User: How can an antibody grip a site that mixes aromatic side chains, charges of both signs and exposed backbone? The target is an AsnC/Lrp ligand binding domain-containing transcription regulator from a Candidatus Lokiarchaeota archaeon.

Target: MTVKALIFCKIFHSSTKRVVEQFNQISEIRKVFSLTGDYDILCEVQVENTEMLYKVFSEKIDPIEGIAKTNTHVIMKSWEK

Starting Fv: VH: QVQLQQWGAGLLKPSETLSLTCAVYGGSLSGRLWSWIRQPPGKGLEWIGEIDHSGDTNYNPSLKSRVTMSVDTSKNQFSLKVSSVTAADTAVYFCARLGSGPVAIDVWGKGTTVTVSS VL: QSVLTQPPSASGTPGQRVSISCSGSSSIIRDHDVWWYQQLPGTAPKLLIFNNAMRPSGVPDRFSGSKSGTSASLAISGLRSEDEADYYCAADLISEDLIVFGTGTKVTVL

Predicted starting complex, target first:
Amino acid sequence: MTVKALIFCKIFHSSTKRVVEQFNQISEIRKVFSLTGDYDILCEVQVENTEMLYKVFSEKIDPIEGIAKTNTHVIMKSWEK
Amino acid sequence: QVQLQQWGAGLLKPSETLSLTCAVYGGSLSGRLWSWIRQPPGKGLEWIGEIDHSGDTNYNPSLKSRVTMSVDTSKNQFSLKVSSVTAADTAVYFCARLGSGPVAIDVWGKGTTVTVSS
Amino acid sequence: QSVLTQPPSASGTPGQRVSISCSGSSSIIRDHDVWWYQQLPGTAPKLLIFNNAMRPSGVPDRFSGSKSGTSASLAISGLRSEDEADYYCAADLISEDLIVFGTGTKVTVL
């Protein structure tokens, strides 16, 4: 059983390319999207459990300079066509 | 590893300007947001505002007209000024860091007690 | 002003479970990550829970956070005397560029 989450990121000006390059080195980050609106980047993360989600945040995402704020939603259910 | 040291004048008269400084050790100002929070005696926490290394700010609307924050990147410091103080500005003032991965205010200074005489 | 309301106090005996609610207008808790802070007397607040329910390293698992609709809750199971402190919820209202703290709850261990 896996946990999926969406991480909405505000990125400091001029940091987007570097931050996306660092996100691409993180295997738990499965998709990265550039957005319009209040957030700049959206990440889809997949991990084994919520403890591992904390580790991805604290060990892999937090060291990245240029991320101003994040807002995270755990995916409860998905519908695909 | 990030540590914050803060200082400034602790006793003010009404109408004076409060001025506090926070030094960042074990990390850089760049790439993060830095906040000031205050706590009046026996009361709760009030967020004052945040600043980034370029000097871009967001202030609590209730205080915005009297608050100015600034950065000094050469000293790795950020500062708070609150103009036209009254007894209502008496509080412990904390500087703090907003973490970016696990988003929360996660590193706090020890606090500076500011008293505005009546 | 603060739009996150907490009960002013809560109490229990050692070993009991204590819950603290945090509520606000309908969009605040629903749409934003909730933080919880513990403040021991004379000290700066300490991050206890972030992202609604996650514990930083070193925070005991007897502290748990949850959120339902427009309300968030902190639970302390197995209450201990060292848990006597003030507790604050908080939220980063990112679309408004504003961080809000709750009104605070004093927990007393009887």

Model: It needs to combine nonpolar packing, charge pairing and hydrogen bonding. All structures and outcomes here are computed predictions, untested by experiment. Numbering is sequential along each chain, and residues without a heavy-chain or light-chain label are the target's. Each trial edits the parent, the best design so far.

User: What does heavy-chain V103P do?

Model: This CDR-H3 valine rests against Lys69 and Thr70. The edit is predicted to improve binding and is kept. Proline contacts Phe57 instead, and its ring may suit that aromatic surface.

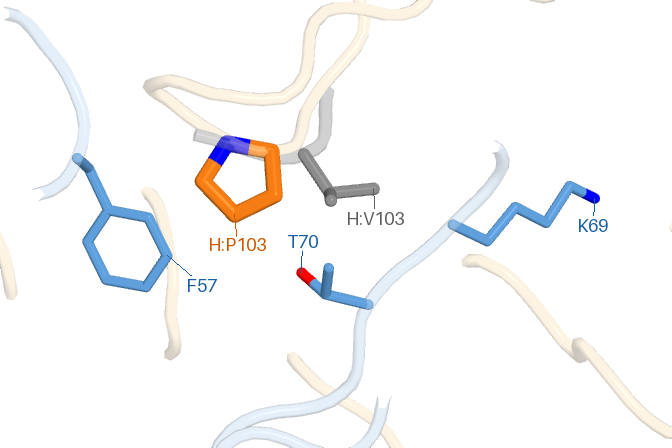
Heavy-chain V103P with target Phe57, Lys69 and Thr70, showing the old side chain in gray, the new in orange and target residues in blue. Only one of the repeated predictions is pictured each time, with dashes for its possible hydrogen bonds; a bond that most other predictions lack is treated as absent in the text.

User: What about heavy-chain P103N with D106N?

Model: In CDR-H3, the proline touches Phe57 and the aspartate lies near the similarly charged Asp62. The pair is computed to be favorable and carries forward. Heavy-chain Asn103 contacts Lys69 and Thr70, hydrogen-bonding to the latter's backbone, while heavy-chain Asn106 only grazes Asp62. Heavy-chain Ser100 gains backbone bonds, though light-chain contacts with Asn71 and Thr72 are lost. Added hydrogen bonding or reduced repulsion could explain the gain.

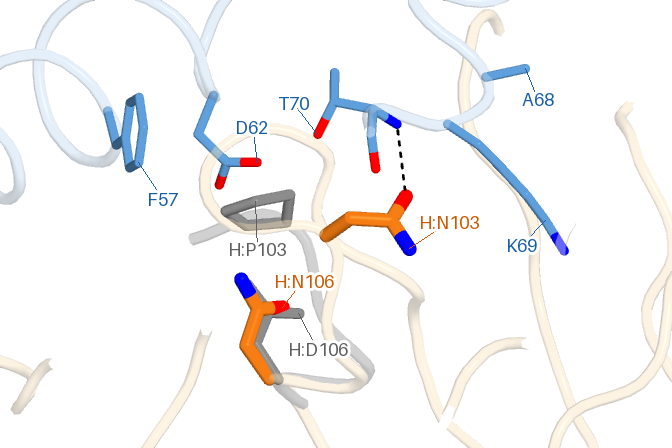
Heavy-chain P103N and D106N with target Phe57, Asp62, Lys69 and Thr70.

User: And heavy-chain G101W with N103V?

Model: The CDR-H3 glycine's backbone bonds to Asp62, and the asparagine bonds to Thr70. This variant is predicted to bind far more weakly, so the parent stays. No reliable bound arrangement emerges. Tryptophan may crowd the loop, but the edits cannot be separated.

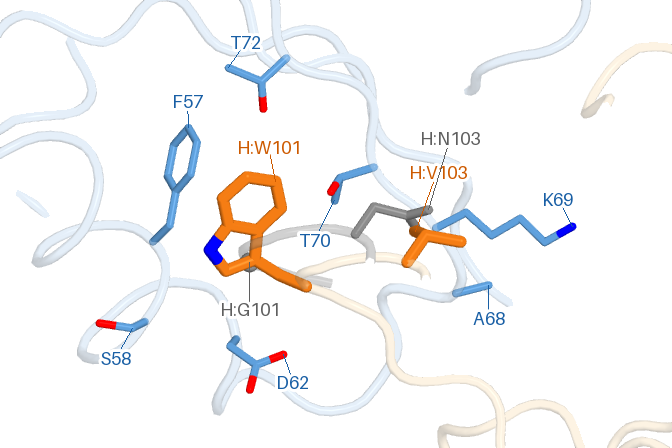
Heavy-chain G101W and N103V with target Phe57, Asp62 and Thr70.

User: How does heavy-chain L33K fare?

Model: This CDR-H1 leucine lies against Phe12, Ala68 and Lys69. Predicted binding is about unchanged, and leucine stays. Lysine still touches Phe12 and Lys69, so its hydrocarbon stem probably substitutes adequately.

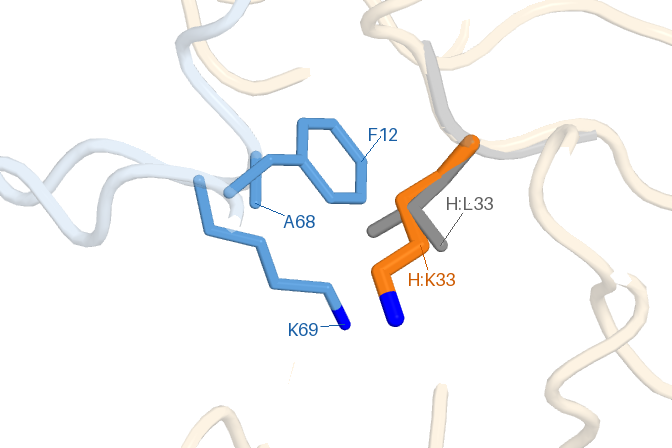
Heavy-chain L33K with target Phe12, Ala68 and Lys69.

User: What about heavy-chain L33M with light-chain I94D?

Model: The leucine covers that same patch, and the CDR-L3 isoleucine touches Lys10 and Lys69. The modelled interaction gets weaker, so neither edit is kept. Methionine holds Phe12 and Ala68, while aspartate forms a salt bridge with Lys10 and a hydrogen bond to Tyr39. Both positions lose Lys69 packing, which may outweigh the polar gains.

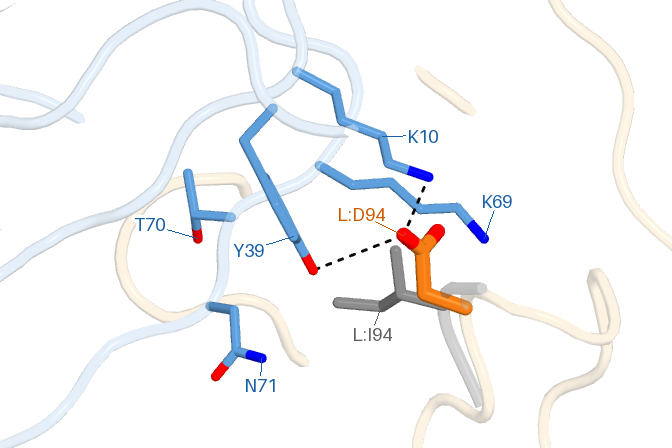
Light-chain I94D with target Lys10, Tyr39 and Lys69.

User: What happens with heavy-chain R32Y and P102L?

Model: The CDR-H1 arginine engages both the charge and the backbone of Asp62, and the CDR-H3 proline touches Phe57. Together the edits are predicted to boost binding, giving a new parent. Tyrosine bonds to the Asp62 and Pro63 backbones and leans on Glu65. Leucine spans Tyr54 and Phe57 and bonds to Asp62 through its backbone, which, unlike proline's, can donate a hydrogen bond. Broader packing and extra bonds plausibly help, though neither edit is isolated.

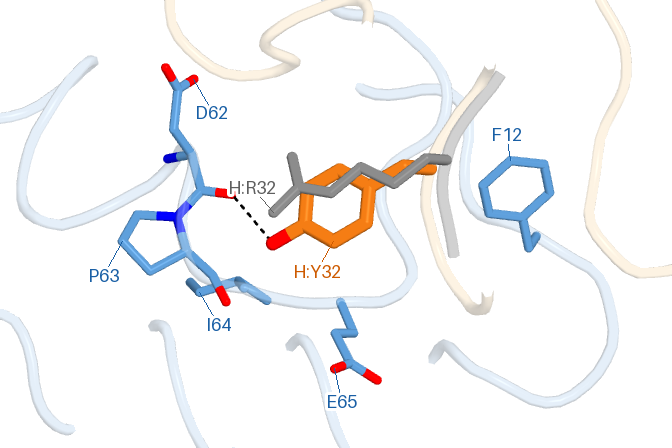
Heavy-chain R32Y with target Asp62, Pro63 and Glu65.

User: And heavy-chain G99Q?

Model: This CDR-H3 glycine scarcely reaches Asp62. The edit is computed to be neutral and is not kept. Glutamine rests against Asp62, but heavy-chain Asn106 loses the hydrogen bond it makes there in the parent, perhaps an even trade.

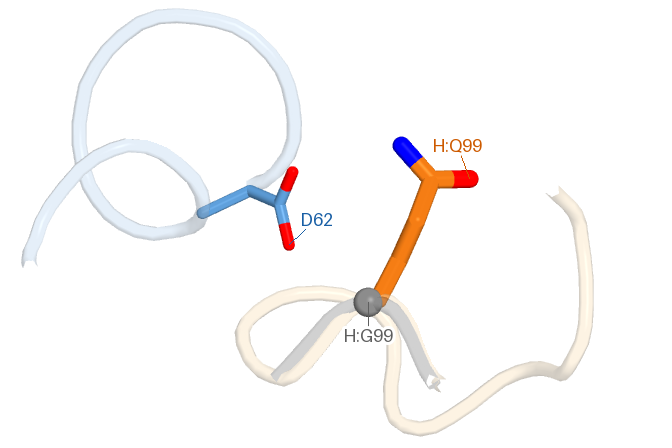
Heavy-chain G99Q with target Asp62.

User: What do heavy-chain G31E and S100R do?

Model: The CDR-H1 glycine bonds backbone to backbone with Gly66. The CDR-H3 serine touches Ile67, and its backbone bonds to Asp62 and Thr70. The pair is predicted to diminish binding sharply and is dropped. Glutamate pairs with Arg18 but approaches the negative Glu65. Arginine adds bonds to the backbone from Asp62 to Ile64, while heavy-chain Tyr32 loses Pro63 and Glu65. Repulsion and displaced neighbours may cost more than the new contacts supply.

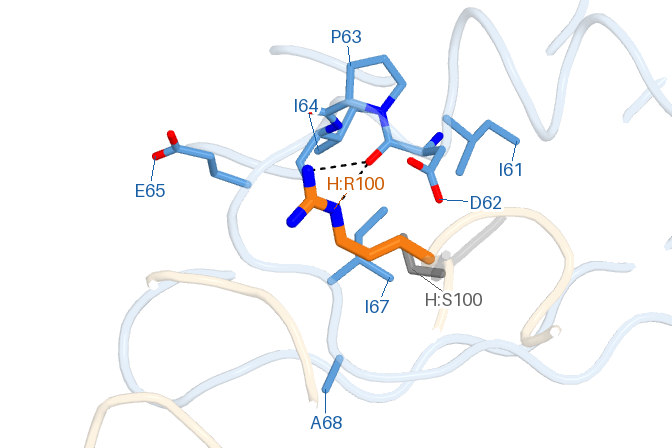
Heavy-chain S100R with target Asp62, Pro63, Ile64 and Ile67.

User: How about heavy-chain L33S with light-chain D92P?

Model: The leucine contacts Phe12, Ala68 and Lys69, and the CDR-L3 aspartate forms a salt bridge with Lys69. The combination is computed to be highly unfavorable, and the parent stands. Serine merely brushes Phe12 and Ala68, and proline makes no lasting contact. Losing both packing and charge pairing around Lys69 is the likely cause.

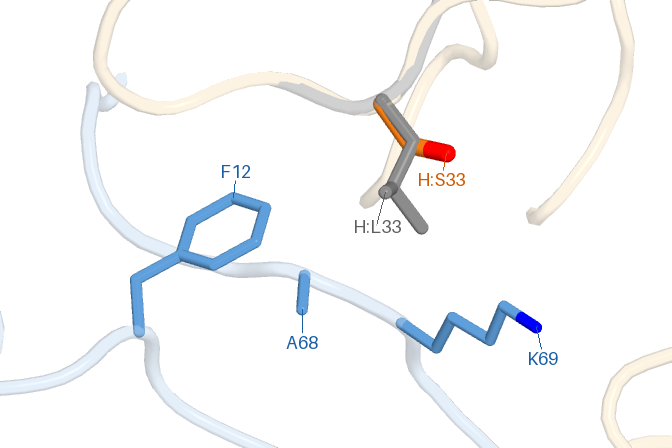
Heavy-chain L33S with target Phe12, Ala68 and Lys69.

User: And heavy-chain L102I with light-chain M54F?

Model: The leucine engages Tyr54, Phe57 and Asp62, and the CDR-L2 methionine touches Thr50, Leu53 and Val74. The modelled interaction stays about as strong, leaving the parent in place. Isoleucine retains both aromatics and phenylalanine retains Thr50 and Val74. That nonpolar coverage seems sufficient despite two lost backbone bonds.

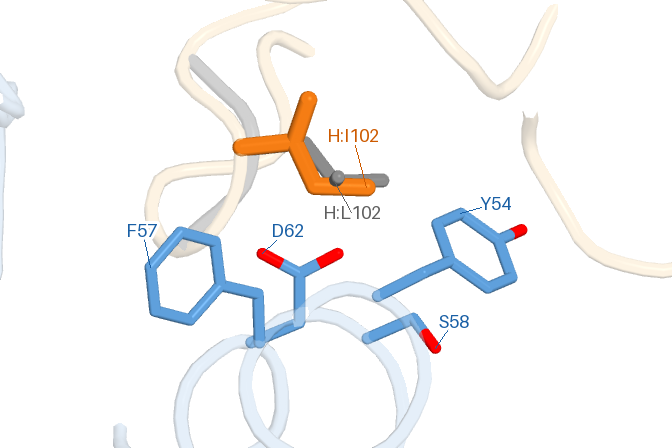
Heavy-chain L102I with target Tyr54, Phe57 and Asp62.

User: What about heavy-chain D52I with S100I?

Model: The CDR-H2 aspartate touches Phe12, and the serine meets Asp62, Ile67 and Thr70. These edits are predicted to impair binding severely and are discarded. Heavy-chain Ile52 finds no stable partner. Heavy-chain Ile100 adds Lys69 packing but loses the Asp62 bond, and CDR-H1 loses its bonds to the target backbone. The branched side chain may unsettle that neighbouring loop, though losing the Phe12 contact could also matter.

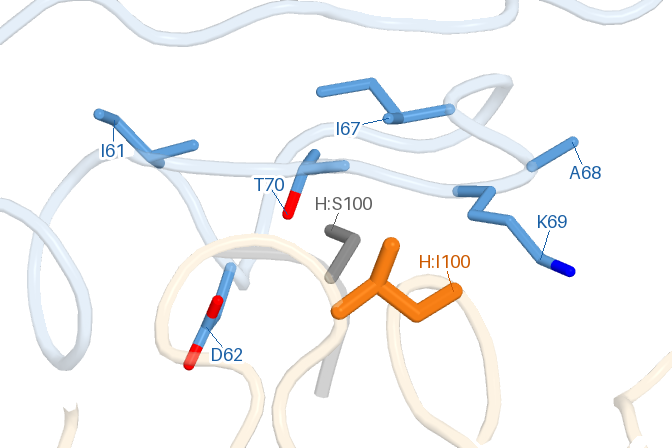
Heavy-chain S100I with target Asp62, Ile67, Lys69 and Thr70.

User: How do heavy-chain G31L and G101F fare?

Model: Both glycines bond through their backbones, the first to Gly66 and the second to Asp62 and Thr70. The modelled interaction gets much weaker, so both glycines stay. The complex is too uncertain to assign contacts. Bulky side chains may prevent close backbone approach at either position.

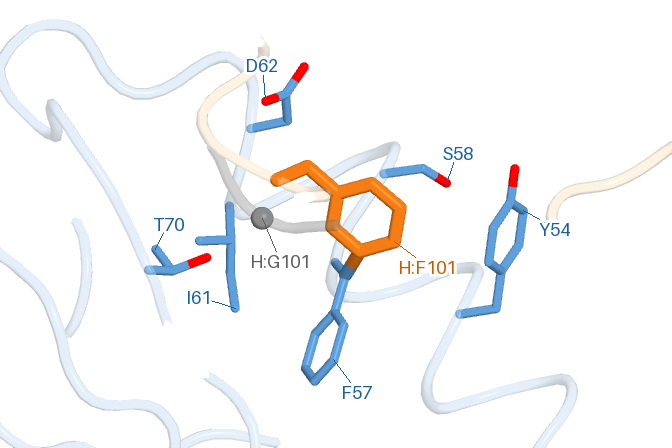
Heavy-chain G101F with target Phe57, Asp62 and Thr70.

User: And heavy-chain N106D with light-chain M54F?

Model: The asparagine bonds to Asp62, and the methionine contacts Thr50, Leu53 and Val74. Predicted binding hardly moves, and the parent remains. Aspartate puts negative charge back near Asp62, and phenylalanine again gives up Leu53. Both positions appear tolerant, unless their effects cancel.

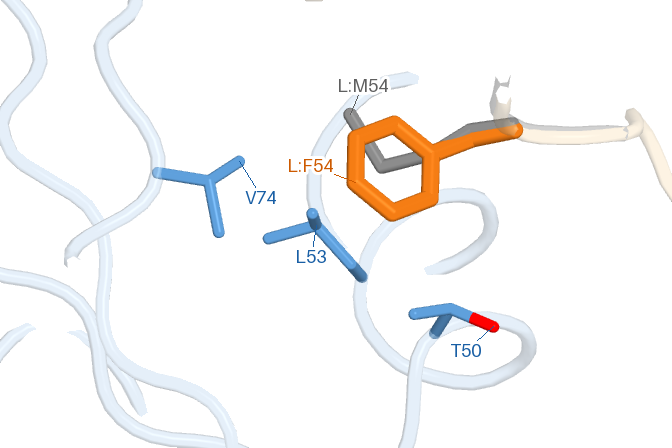
Light-chain M54F with target Thr50, Leu53 and Val74.

User: What happens with heavy-chain S28F and G99D?

Model: The CDR-H1 serine lightly touches Glu65, as the glycine does Asp62. This variant is predicted to bind more weakly and is set aside. Phenylalanine remains peripheral, while aspartate presses against Asp62 and heavy-chain Asn106 loses its bond there. Since glutamine is tolerated in place of this glycine, charge repulsion is a plausible cause.

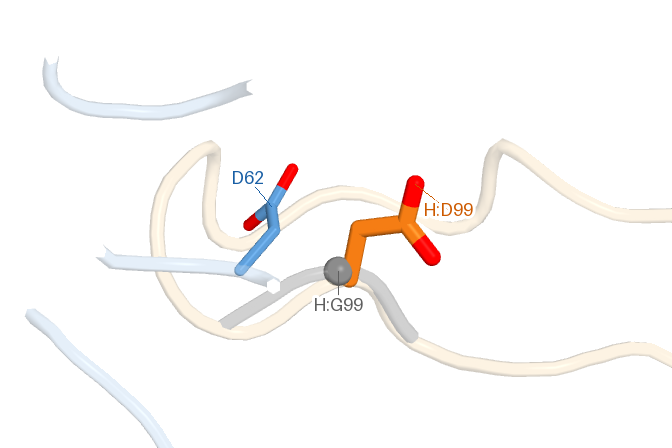
Heavy-chain G99D with target Asp62.

User: What about heavy-chain N103P with light-chain M54L?

Model: The asparagine bonds to the Thr70 backbone, and the methionine covers Thr50, Leu53 and Val74. The pair is computed to be strongly unfavorable and is not adopted. Proline only skims Thr70 and Thr72, heavy-chain Gly101 loses its Thr70 bond, and leucine reaches just Thr50. Lost hydrogen bonds and thinner packing may both contribute.

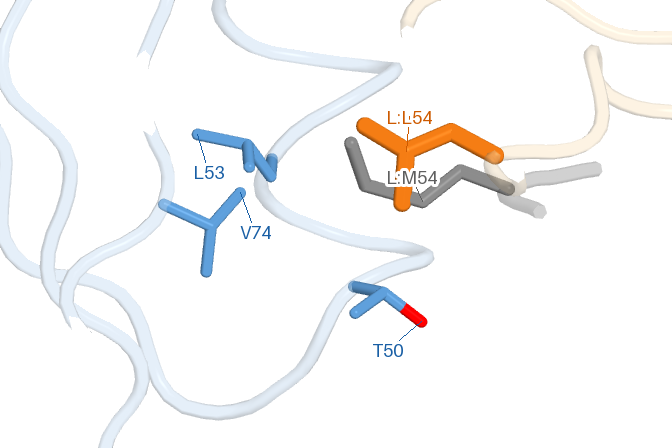
Light-chain M54L with target Thr50, Leu53 and Val74.

User: And heavy-chain Y32S with L33Y?

Model: The tyrosine engages Asp62, Pro63 and Glu65, and the leucine touches Phe12, Ala68 and Lys69. The edits are predicted to diminish binding greatly, so the parent holds. Heavy-chain Tyr33 keeps the leucine's partners, but serine only grazes Phe12, and heavy-chain Gly31 loses Gly66. The loosened hold on that target loop probably explains the drop.

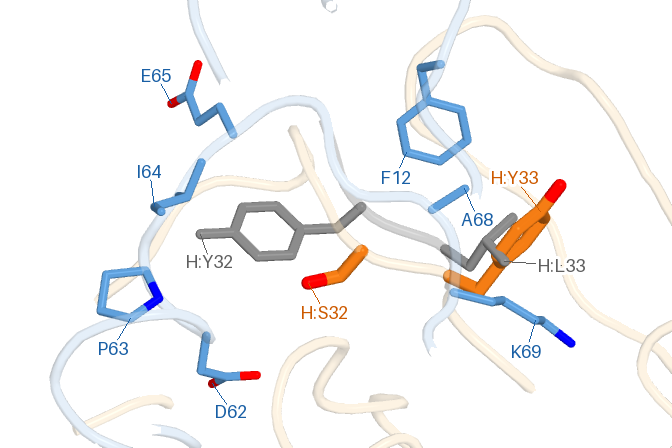
Heavy-chain Y32S and L33Y with target Phe12, Asp62, Pro63, Glu65 and Lys69.

User: Which design is best overall?

Model: The design from the sixth trial, with heavy-chain R32Y, P102L, V103N and D106N relative to the start. It is predicted to bind far more tightly than the starting Fv, with a confidently modelled interface.

Final Fv: VH: QVQLQQWGAGLLKPSETLSLTCAVYGGSLSGYLWSWIRQPPGKGLEWIGEIDHSGDTNYNPSLKSRVTMSVDTSKNQFSLKVSSVTAADTAVYFCARLGSGLNAINVWGKGTTVTVSS VL: QSVLTQPPSASGTPGQRVSISCSGSSSIIRDHDVWWYQQLPGTAPKLLIFNNAMRPSGVPDRFSGSKSGTSASLAISGLRSEDEADYYCAADLISEDLIVFGTGTKVTVL

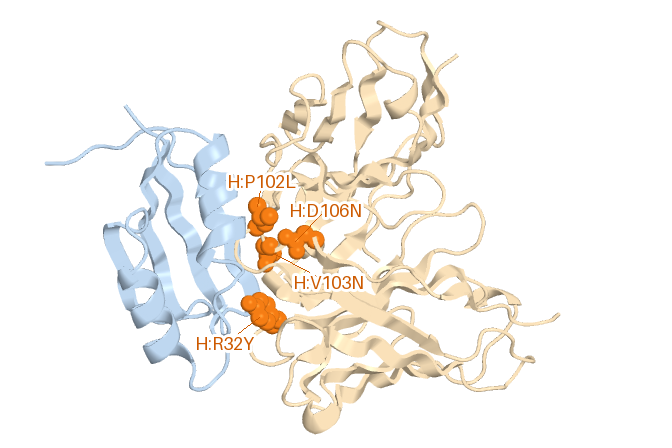
The final complex, with the target pale blue, the binder pale orange and side chains that differ from the start as orange spheres.

User: What does this target want from a binder?

Model: The predictions favor a CDR-H3 that hydrogen-bonds to Asp62 and Thr70, with small residues at heavy-chain 100 and 101, asparagine at heavy-chain 103, and leucine or isoleucine at heavy-chain 102 against Tyr54 and Phe57. In CDR-H1, they favor heavy-chain Gly31 and Tyr32 along the target loop, and a side chain at heavy-chain 33 long enough to reach Phe12 and Lys69. Heavy-chain Glu50 and light-chain Asp92 supply acidic partners for Lys69, while light-chain Met54 and Ile94 add nonpolar packing.

They disfavor bulk at heavy-chain 31, 100 and 101, an acid at heavy-chain 99, and stripping contacts from Lys69, even in exchange for a salt bridge elsewhere. Most of these preferences come from paired edits, so each position's share remains an inference.